How does a small protein hold on to a surface that is partly bare backbone and partly grease? That is the problem posed by this site on DhaG, a protein from Brachyspira. An exposed strand edge needs hydrogen-bond partners, the helix beside it presents hydrophobic side chains, and acidic groups lie around the rim.

The target sequence is: MELGLNDAFSMALEALKKAGSMHVDVCISIVNSHGEEIFFCKMDNALKISEKLAFKKAYSSISLKVPTSEIKKLIDESLYGLDTAMSGEIVMFGGGIPIFKDGKLLGAIGISGGAVEEDILIAKSALEVFNK

We start from this 70-residue minibinder: MYIIIHREGDRLDKDEEESRELLRELGKIFYPGEPDEKVERFVDIVMERIAALPPGGRVIYDAEEEDRKR

Predicted starting complex, target first:
């Protein structure tokens, strides 16, 4: 079972609605279980840097199978030097969250553009649509 | 607003009717307050471009750029 485009559309739609209700402009990236981006969206007023950060958050999350908010702790406890080994390609702050269904990892979503806490909330809201 | 859709995911062909409905809702966000026919044109364009994608290809839809083409 893999993520389909309708899964991505549905999660992106919910993320956009949530971001809009919070008055936050974001970029959204959704990657499959192989780390390949299947969907990306940029709101008009989202920051240029967020284009890359949304993907990097999704990629970091699928690569390590944890929310990006937990990656710094993981590095400190078990994987010293991973950020250097990856040449800065790993994001260590929140906004990336893995997508699980029935215990199976299907991909990840990355949200960038608001405060870290706002990005996390938007990502979680999108996942609620998928897991219902 | 712009979107990018990559071929590496599933094609839209499994449930085309659901895809059109979801794209219609996205189109309402892209074109707030616009007539329904403009949103339907967005849906038709994106669906047509996805159907024409080669392996490894991608669809890009940028609302401002698409409007300038008219």
């Amino acid at each position: 079972m893999e993520l389909g485009l309708n899964d991505a559309f549905s999660m992106a739609l919910e993320a956009l609605k949530k971001a809009g209700s919070m008055h936050v402009d974001v970029c959204i990236s959704i990657v499959n279980s192989h780390g390949e981006e299947i969907f990306f969206c940029k709101m008009d007023n989202a920051l240029k840097i967020s284009e890359k950060l949304a993907f990097k958050k999704a990629y970091s999350s699928i690569s390590l199978k944890v929310p990006t908010s937990e990656i710094k702790k993981l590095i400190d406890e078990s994987l010293y030097g991973l950020d250097t080994a990856m040449s800065g390609e790993i994001v260590m702050f929140g906004g990336g969250i893995p997508i699980f269904k029935d215990g199976k990892l299907l991909g990840a979503i990355g949200i960038s553009g608001g405060a870290v806490e706002e990005d996390i909330l938007i990502a979680k809201s999108a996942l609620e649509v998928f897991n219902k | 607003m712009y979107i990018i859709i990559h071929r590496e995911g599933d094609r839209l062909d499994k449930d085309e009717e659901e895809s059109r409905e979801l794209l219609r809702e996205l189109g309402k966000i892209f074109y707030p307050g616009e007539p329904d026919e403009k949103v339907e044109r967005f849906v038709d364009i994106v669906m047509e471009r996805i159907a024409a994608l080669p392996p490894g290809g991608r669809v890009i839809y940028d609302a401002e750029e698409e409007d300038r083409k008219r």

Every structure and every effect on binding here is computed, and none is measured.

In the starting model, the binder's first strand pairs with the target's edge, with binder Y2, I4 and H6 making backbone hydrogen bonds to target K42, F40 and I38. The binder's first helix lays L22, L23, L26 and I29 over a patch formed by target F9, L13 and L16. We compare each mutant with the parent sequence, meaning the best design up to that point, and all changes are in the binder.

We begin with I3M, which is predicted to bind more tightly. The isoleucine at this strand position rests against target F39 and C41, and methionine touches the same residues, while binder M1 loses contact with target M43. The contacts alone don't explain the gain, but a longer, unbranched side chain may fit this surface better. M3 goes into the parent sequence.

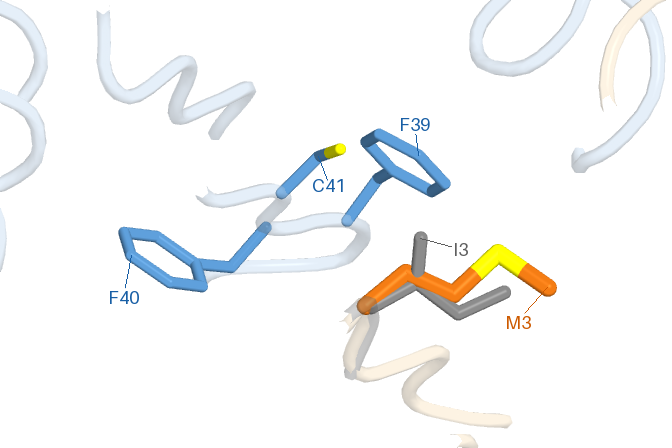
The I3M change, with the old side chain in gray, the new one in orange, and target F39, F40 and C41 in blue. These views use one predicted model apiece and draw its polar contacts as dashes; the text counts only contacts that most of the models share.

With R11N, in the loop after the strand, computed binding goes up. The arginine has no settled partner on the target. The asparagine lies against target L5, and their backbones share a hydrogen bond. Since any main chain of this kind could offer that bond, asparagine probably helps by favoring a loop shape that presents it. We keep N11.

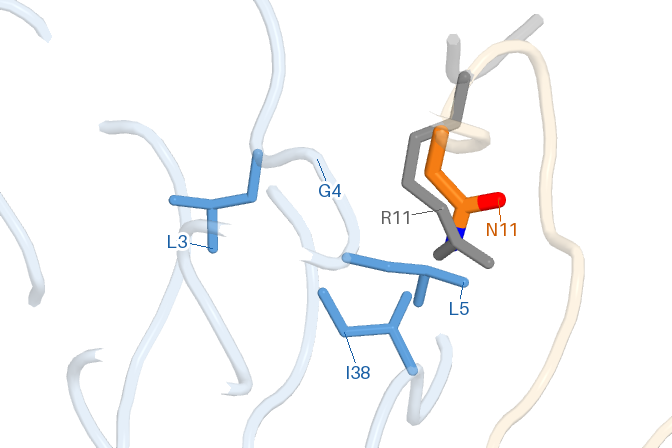
R11N beside target L3, G4, L5 and I38.

Y2R ranks about level with the parent sequence. Tyrosine, at the start of the strand, leans on target F40 and K42 and hydrogen-bonds to target E51. Arginine keeps the backbone pairing and exchanges that packing for a salt bridge to E51. The trade appears even, and tyrosine stays.

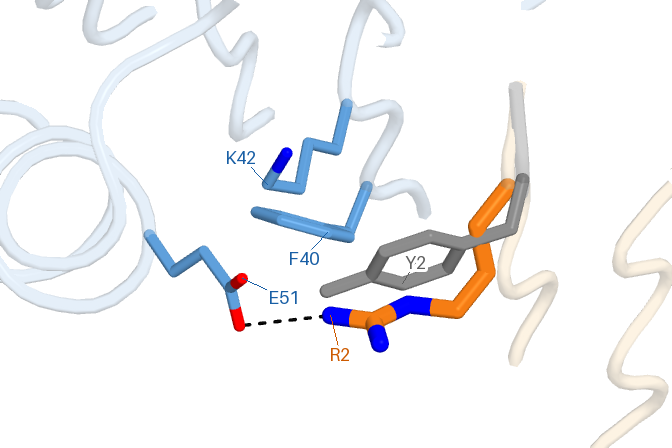
Y2R with target F40, K42 and E51.

For I5L, the predicted effect is neutral. This strand isoleucine reaches target L5, F9 and F39, whereas leucine touches only the phenylalanines. Covering those aromatic rings may be what matters here. The change is not carried forward.

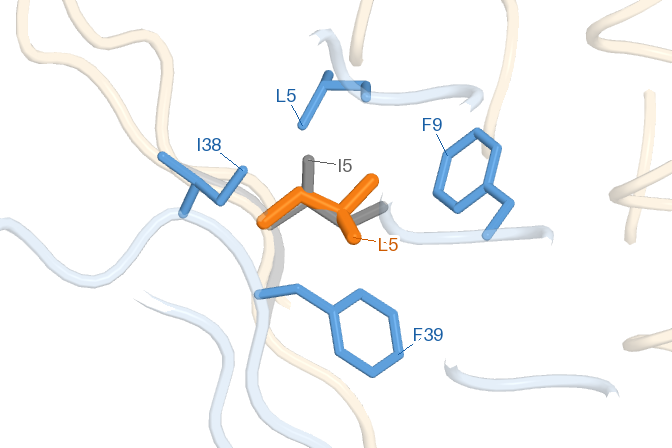
Binder I5L among target L5, F9, I38 and F39.

E8V leaves computed binding about where it was. The loop glutamate sits against target E36 and I38, with its negative charge close to that of E36. Valine keeps the packing and removes the charge. You might expect that to help, but perhaps water already screens the repulsion. E8 remains.

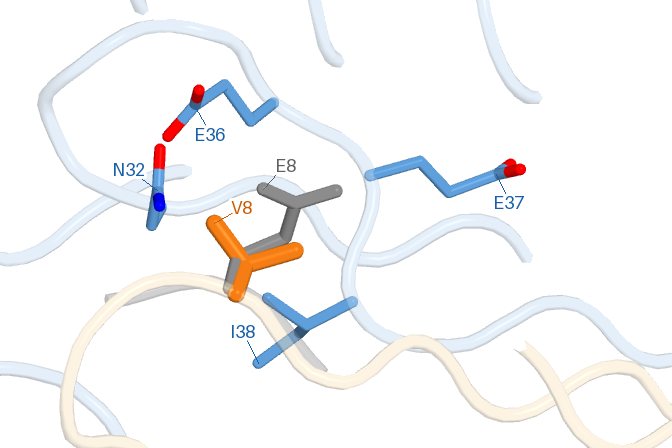
E8V near target N32, E36, E37 and I38.

The mutant I4M ranks lower. Methionine preserves the backbone bond and packing with target F40, and even reaches target E37. Nearby, however, binder Y2 loses its packing against target K42 and its bond to E51, and binder M3 leaves target C41. Isoleucine, branched at its beta carbon, favors strand geometry and may keep its neighbors seated, so we retain it.

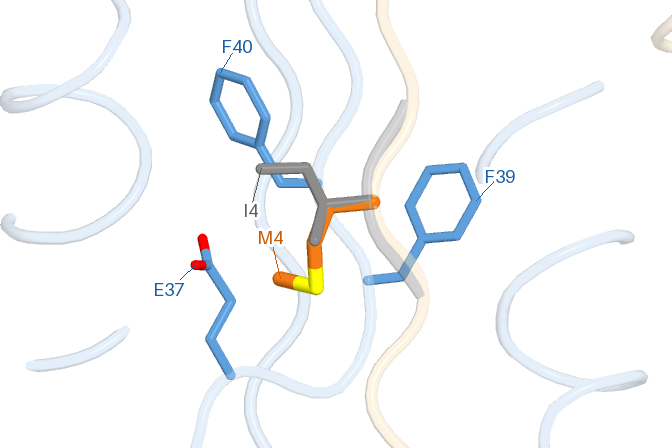
I4M alongside target E37, F39 and F40.

Now take M3I, E8P and E18K together: the mutant scores below the parent sequence. Binder positions 3 and 8 keep their packing partners, while lysine at 18, in the first helix, loses the glutamate's hydrogen bond to target N6. We have seen isoleucine rank below methionine at position 3, so that reversal probably contributes. The other effects can't be separated, and we keep none of these changes.

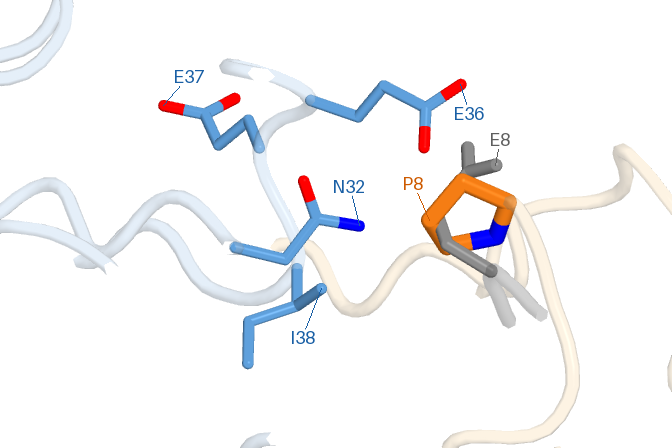
E8P with target N32, E36, E37 and I38.

Combining S19R, I50V and R70Q gives a positive predicted effect. In the first helix, serine 19 hydrogen-bonds to target N6; arginine does that too, and also lays its long side chain against target N6 and F9. In the second helix, isoleucine 50 touches target F9 in the parent sequence, while valine only grazes target L5. Binder position 70 has no lasting contact either way. The added packing of R19 is a plausible cause, though it is not isolated. All three changes join the parent sequence.

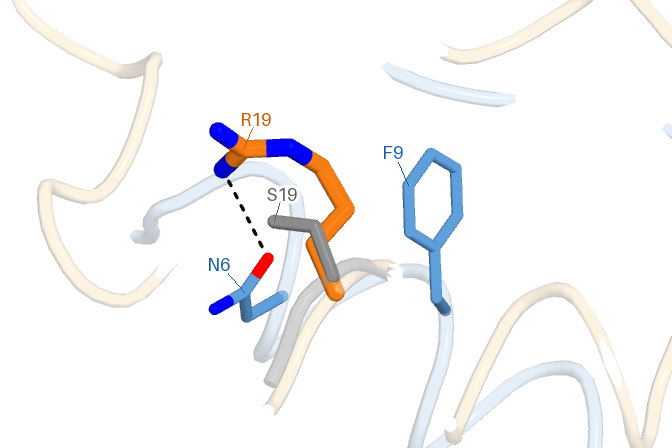
S19R next to target N6 and F9.

The mutant with N11D, R19Q and E25L is predicted to bind more weakly. Glutamine 19 keeps the contacts with target N6 and F9, and leucine 25 meets target L13 as the glutamate did. Aspartate 11, though, gives up both the backbone bond and the packing with target L5. That makes the loop the likeliest suspect, without clearing the other changes. We set this mutant aside.

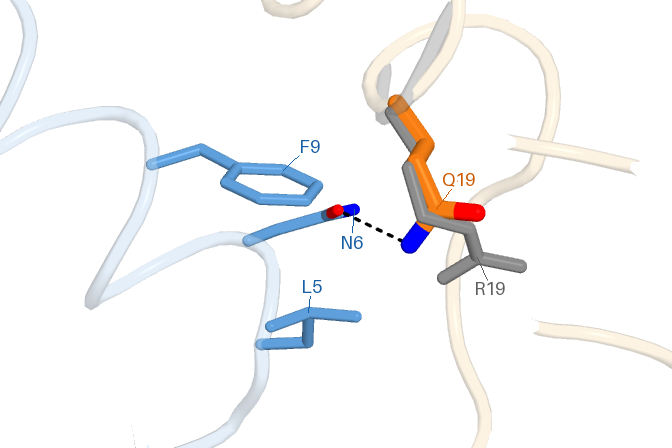
R19Q with target L5, N6 and F9.

Back on the strand, M3V makes computed binding go down. Valine still touches target F39 but no longer reaches target C41. Both valine and isoleucine have now ranked below methionine, which suggests that this position prefers length and flexibility to branching near the backbone. M3 stays.

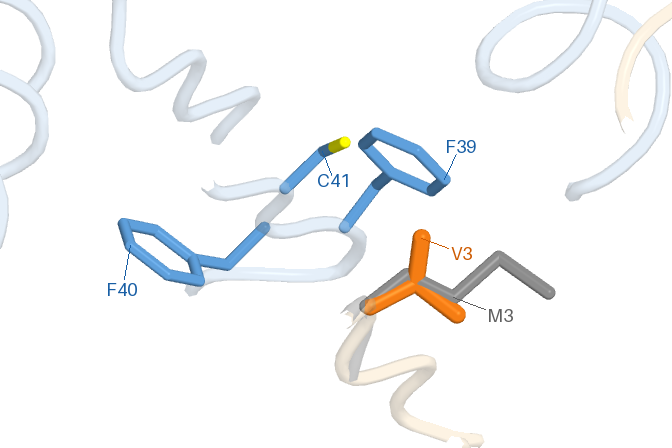
M3V facing target F39, F40 and C41.

Next door, I4V makes no clear difference to the ranking. Valine keeps the isoleucine's backbone bond and packing with target F40. Set beside I4M, this suggests that beta branching matters more than size here, so adjacent strand positions can have opposite preferences. The parent sequence is unchanged.

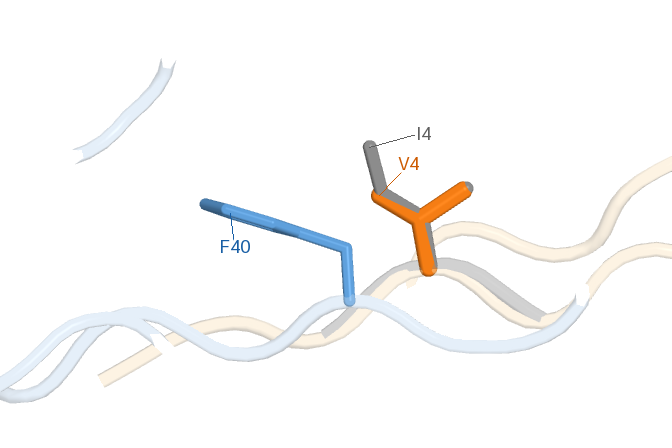
I4V against target F40.

D13I has a negative predicted effect. This loop aspartate lies near target D7, which looks unfavorable, but it also nestles against target G4, L5 and N6 and hydrogen-bonds to the backbone of L5 and N6. Isoleucine makes no stable contact at all. A carboxylate suits the free backbone amides at the start of a helix, and that benefit seems to outweigh the nearby charge. We hold on to D13.

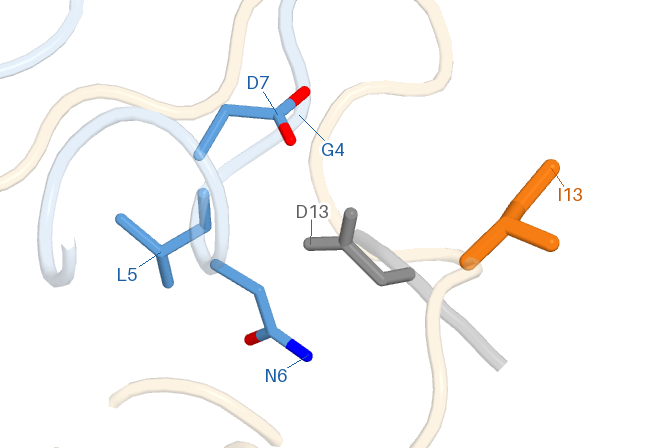
D13I beside target G4, L5, N6 and D7.

Y2R, now made in the parent sequence that carries R19, again scores about the same. As before, a salt bridge to target E51 replaces the tyrosine's hydrogen bond and its packing against target F40 and K42, while the backbone pairing survives. The exchange looks balanced in both backgrounds, and we continue with Y2.

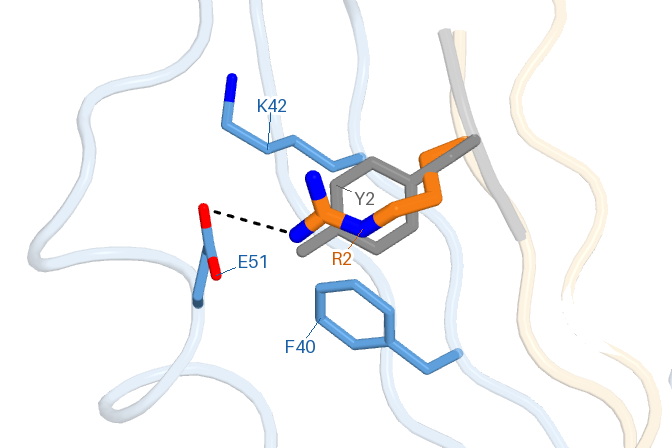
Y2R and the surrounding target residues F40, K42 and E51.

With I4W, H6Y and R19Q, the design ranks far lower. Yet tryptophan 4 still pairs with target F40, tyrosine 6 still meets target E37 and I38, and glutamine 19 still engages target N6 and F9. Binder M1 shifts from target C41 to M43, but the contacts hardly explain so large a drop. Bulky rings may strain the paired strand, although R19Q also appears in an earlier mutant that ranks lower. None is adopted.

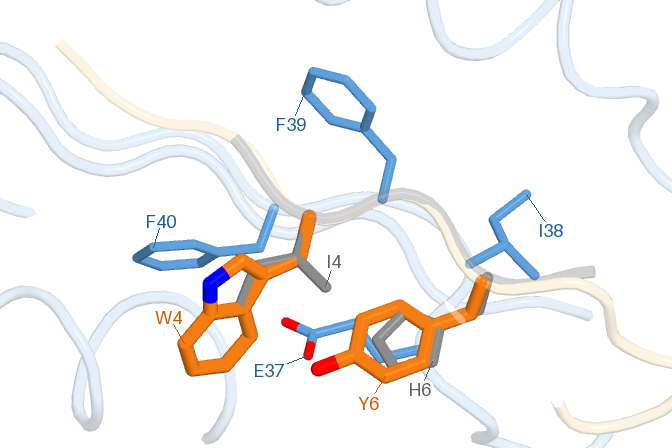
H6Y and I4W along target E37, I38, F39 and F40.

At the binder's amino terminus, M1Y scores below the parent sequence. Methionine lies against target L16 and C41. Tyrosine keeps the backbone hydrogen bond to target D44 but rests on target M43 instead. The rigid ring may be unable to settle between helix and strand as the flexible methionine does, and M1 is retained.

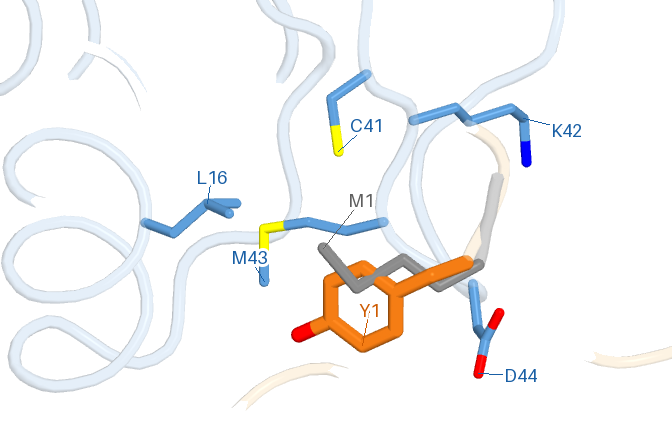
M1Y among target L16, C41, K42, M43 and D44.

The combination of L22I, L26M and V50W is predicted to bind far more weakly. Each of these helix positions actually gains contact: isoleucine 22 adds target L13, methionine 26 adds target F39, and tryptophan 50 presses on target L5. Meanwhile binder I5 loses target L5 and F39, and binder M1 loses target L16. The new side chains seem to crowd out existing packing, though we can't assign that to any one of them. The parent sequence stands.

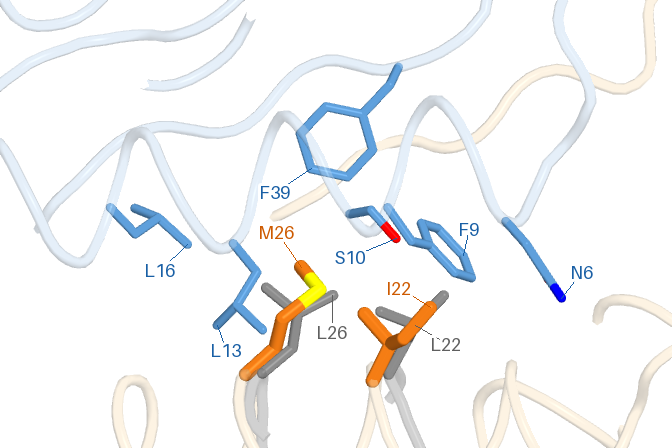
L22I and L26M with target N6, F9, S10, L13, L16 and F39.

For Y2Q, D15H and E25W together, computed binding is essentially unchanged. Glutamine 2 keeps only the backbone pairing with target K42. Histidine 15 preserves the loop's backbone hydrogen bond to target N6, and tryptophan 25 touches target L13 as the glutamate did. These positions look tolerant, although gains and losses could be cancelling. We carry none forward.

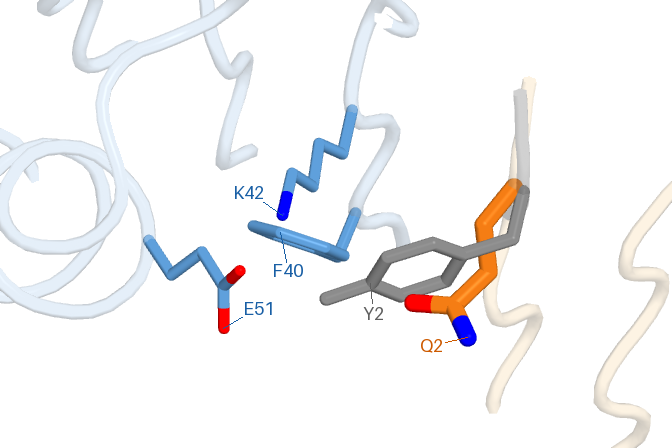
Y2Q near target F40, K42 and E51.

The mutant carrying M1V, E8Q and L23K scores far below the parent sequence. It cannot be placed reliably on the target, so we have only the old contacts to reason from. Binder L23 covers target F9, and lysine would put a charge against that ring. Valine at position 1 may also fall short of target L16 and C41, while position 8, beside target E36 and I38, has tolerated a change before. The cause remains uncertain, and the mutant is dropped.

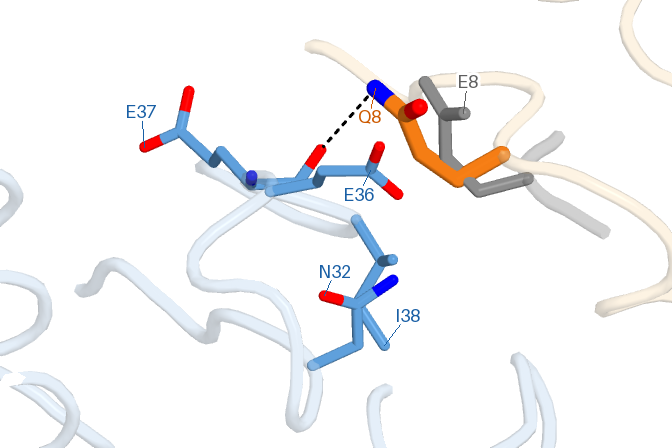
E8Q with target N32, E36, E37 and I38.

E8T ranks alongside the parent sequence. Threonine stays against target I38 and loses both the packing and the charge repulsion with target E36. As with valine, removing the charge brings no predicted benefit, so the glutamate stays.

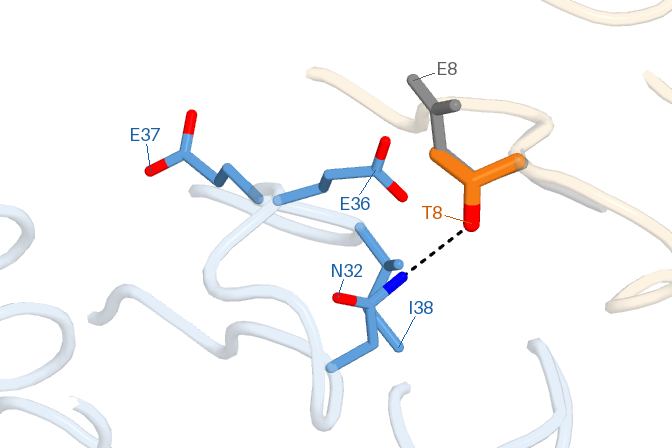
E8T beside target N32, E36, E37 and I38.

The best design of the series therefore carries I3M, R11N, S19R, I50V and R70Q. It ranks far higher than the starting design, and its interface is predicted with confidence.

Its sequence is: MYMIIHREGDNLDKDEEERRELLRELGKIFYPGEPDEKVERFVDIVMERVAALPPGGRVIYDAEEEDRKQ

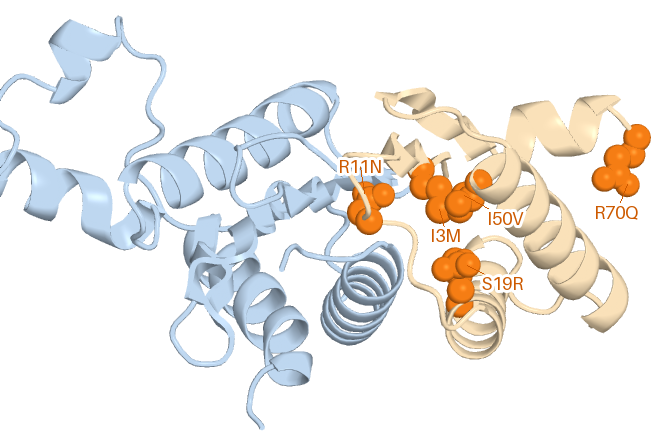
The whole final complex, with the target in pale blue, the binder in pale orange, and side chains that differ from the start as orange spheres.

So what does this target want from a binder? The predictions favor a strand paired with target I38, F40 and K42, carrying flexible methionines at binder positions 1 and 3, a beta-branched isoleucine or valine at 4, and isoleucine or leucine at 5. In the loop, they favor binder N11 and D13, polar residues that engage the backbone at the start of the target helix. Over target F9 and L13, the top-ranked design keeps leucines at binder positions 22, 23 and 26, with R19 spanning target N6 and F9, though the evidence for these comes only from combined changes.

Binder positions 2 and 8 accept several side chains, and neither adding a salt bridge nor removing a like charge there improves the ranking. The predictions argue against beta branching at binder position 3, methionine at 4, tyrosine at 1 and a hydrophobic replacement for D13. More tentatively, they argue against large rings at 4, 6 and 50 and charges at 11 and 23. Above all, they favor side chains that fit without displacing their neighbors or disturbing the hydrogen bonds to the target's backbone.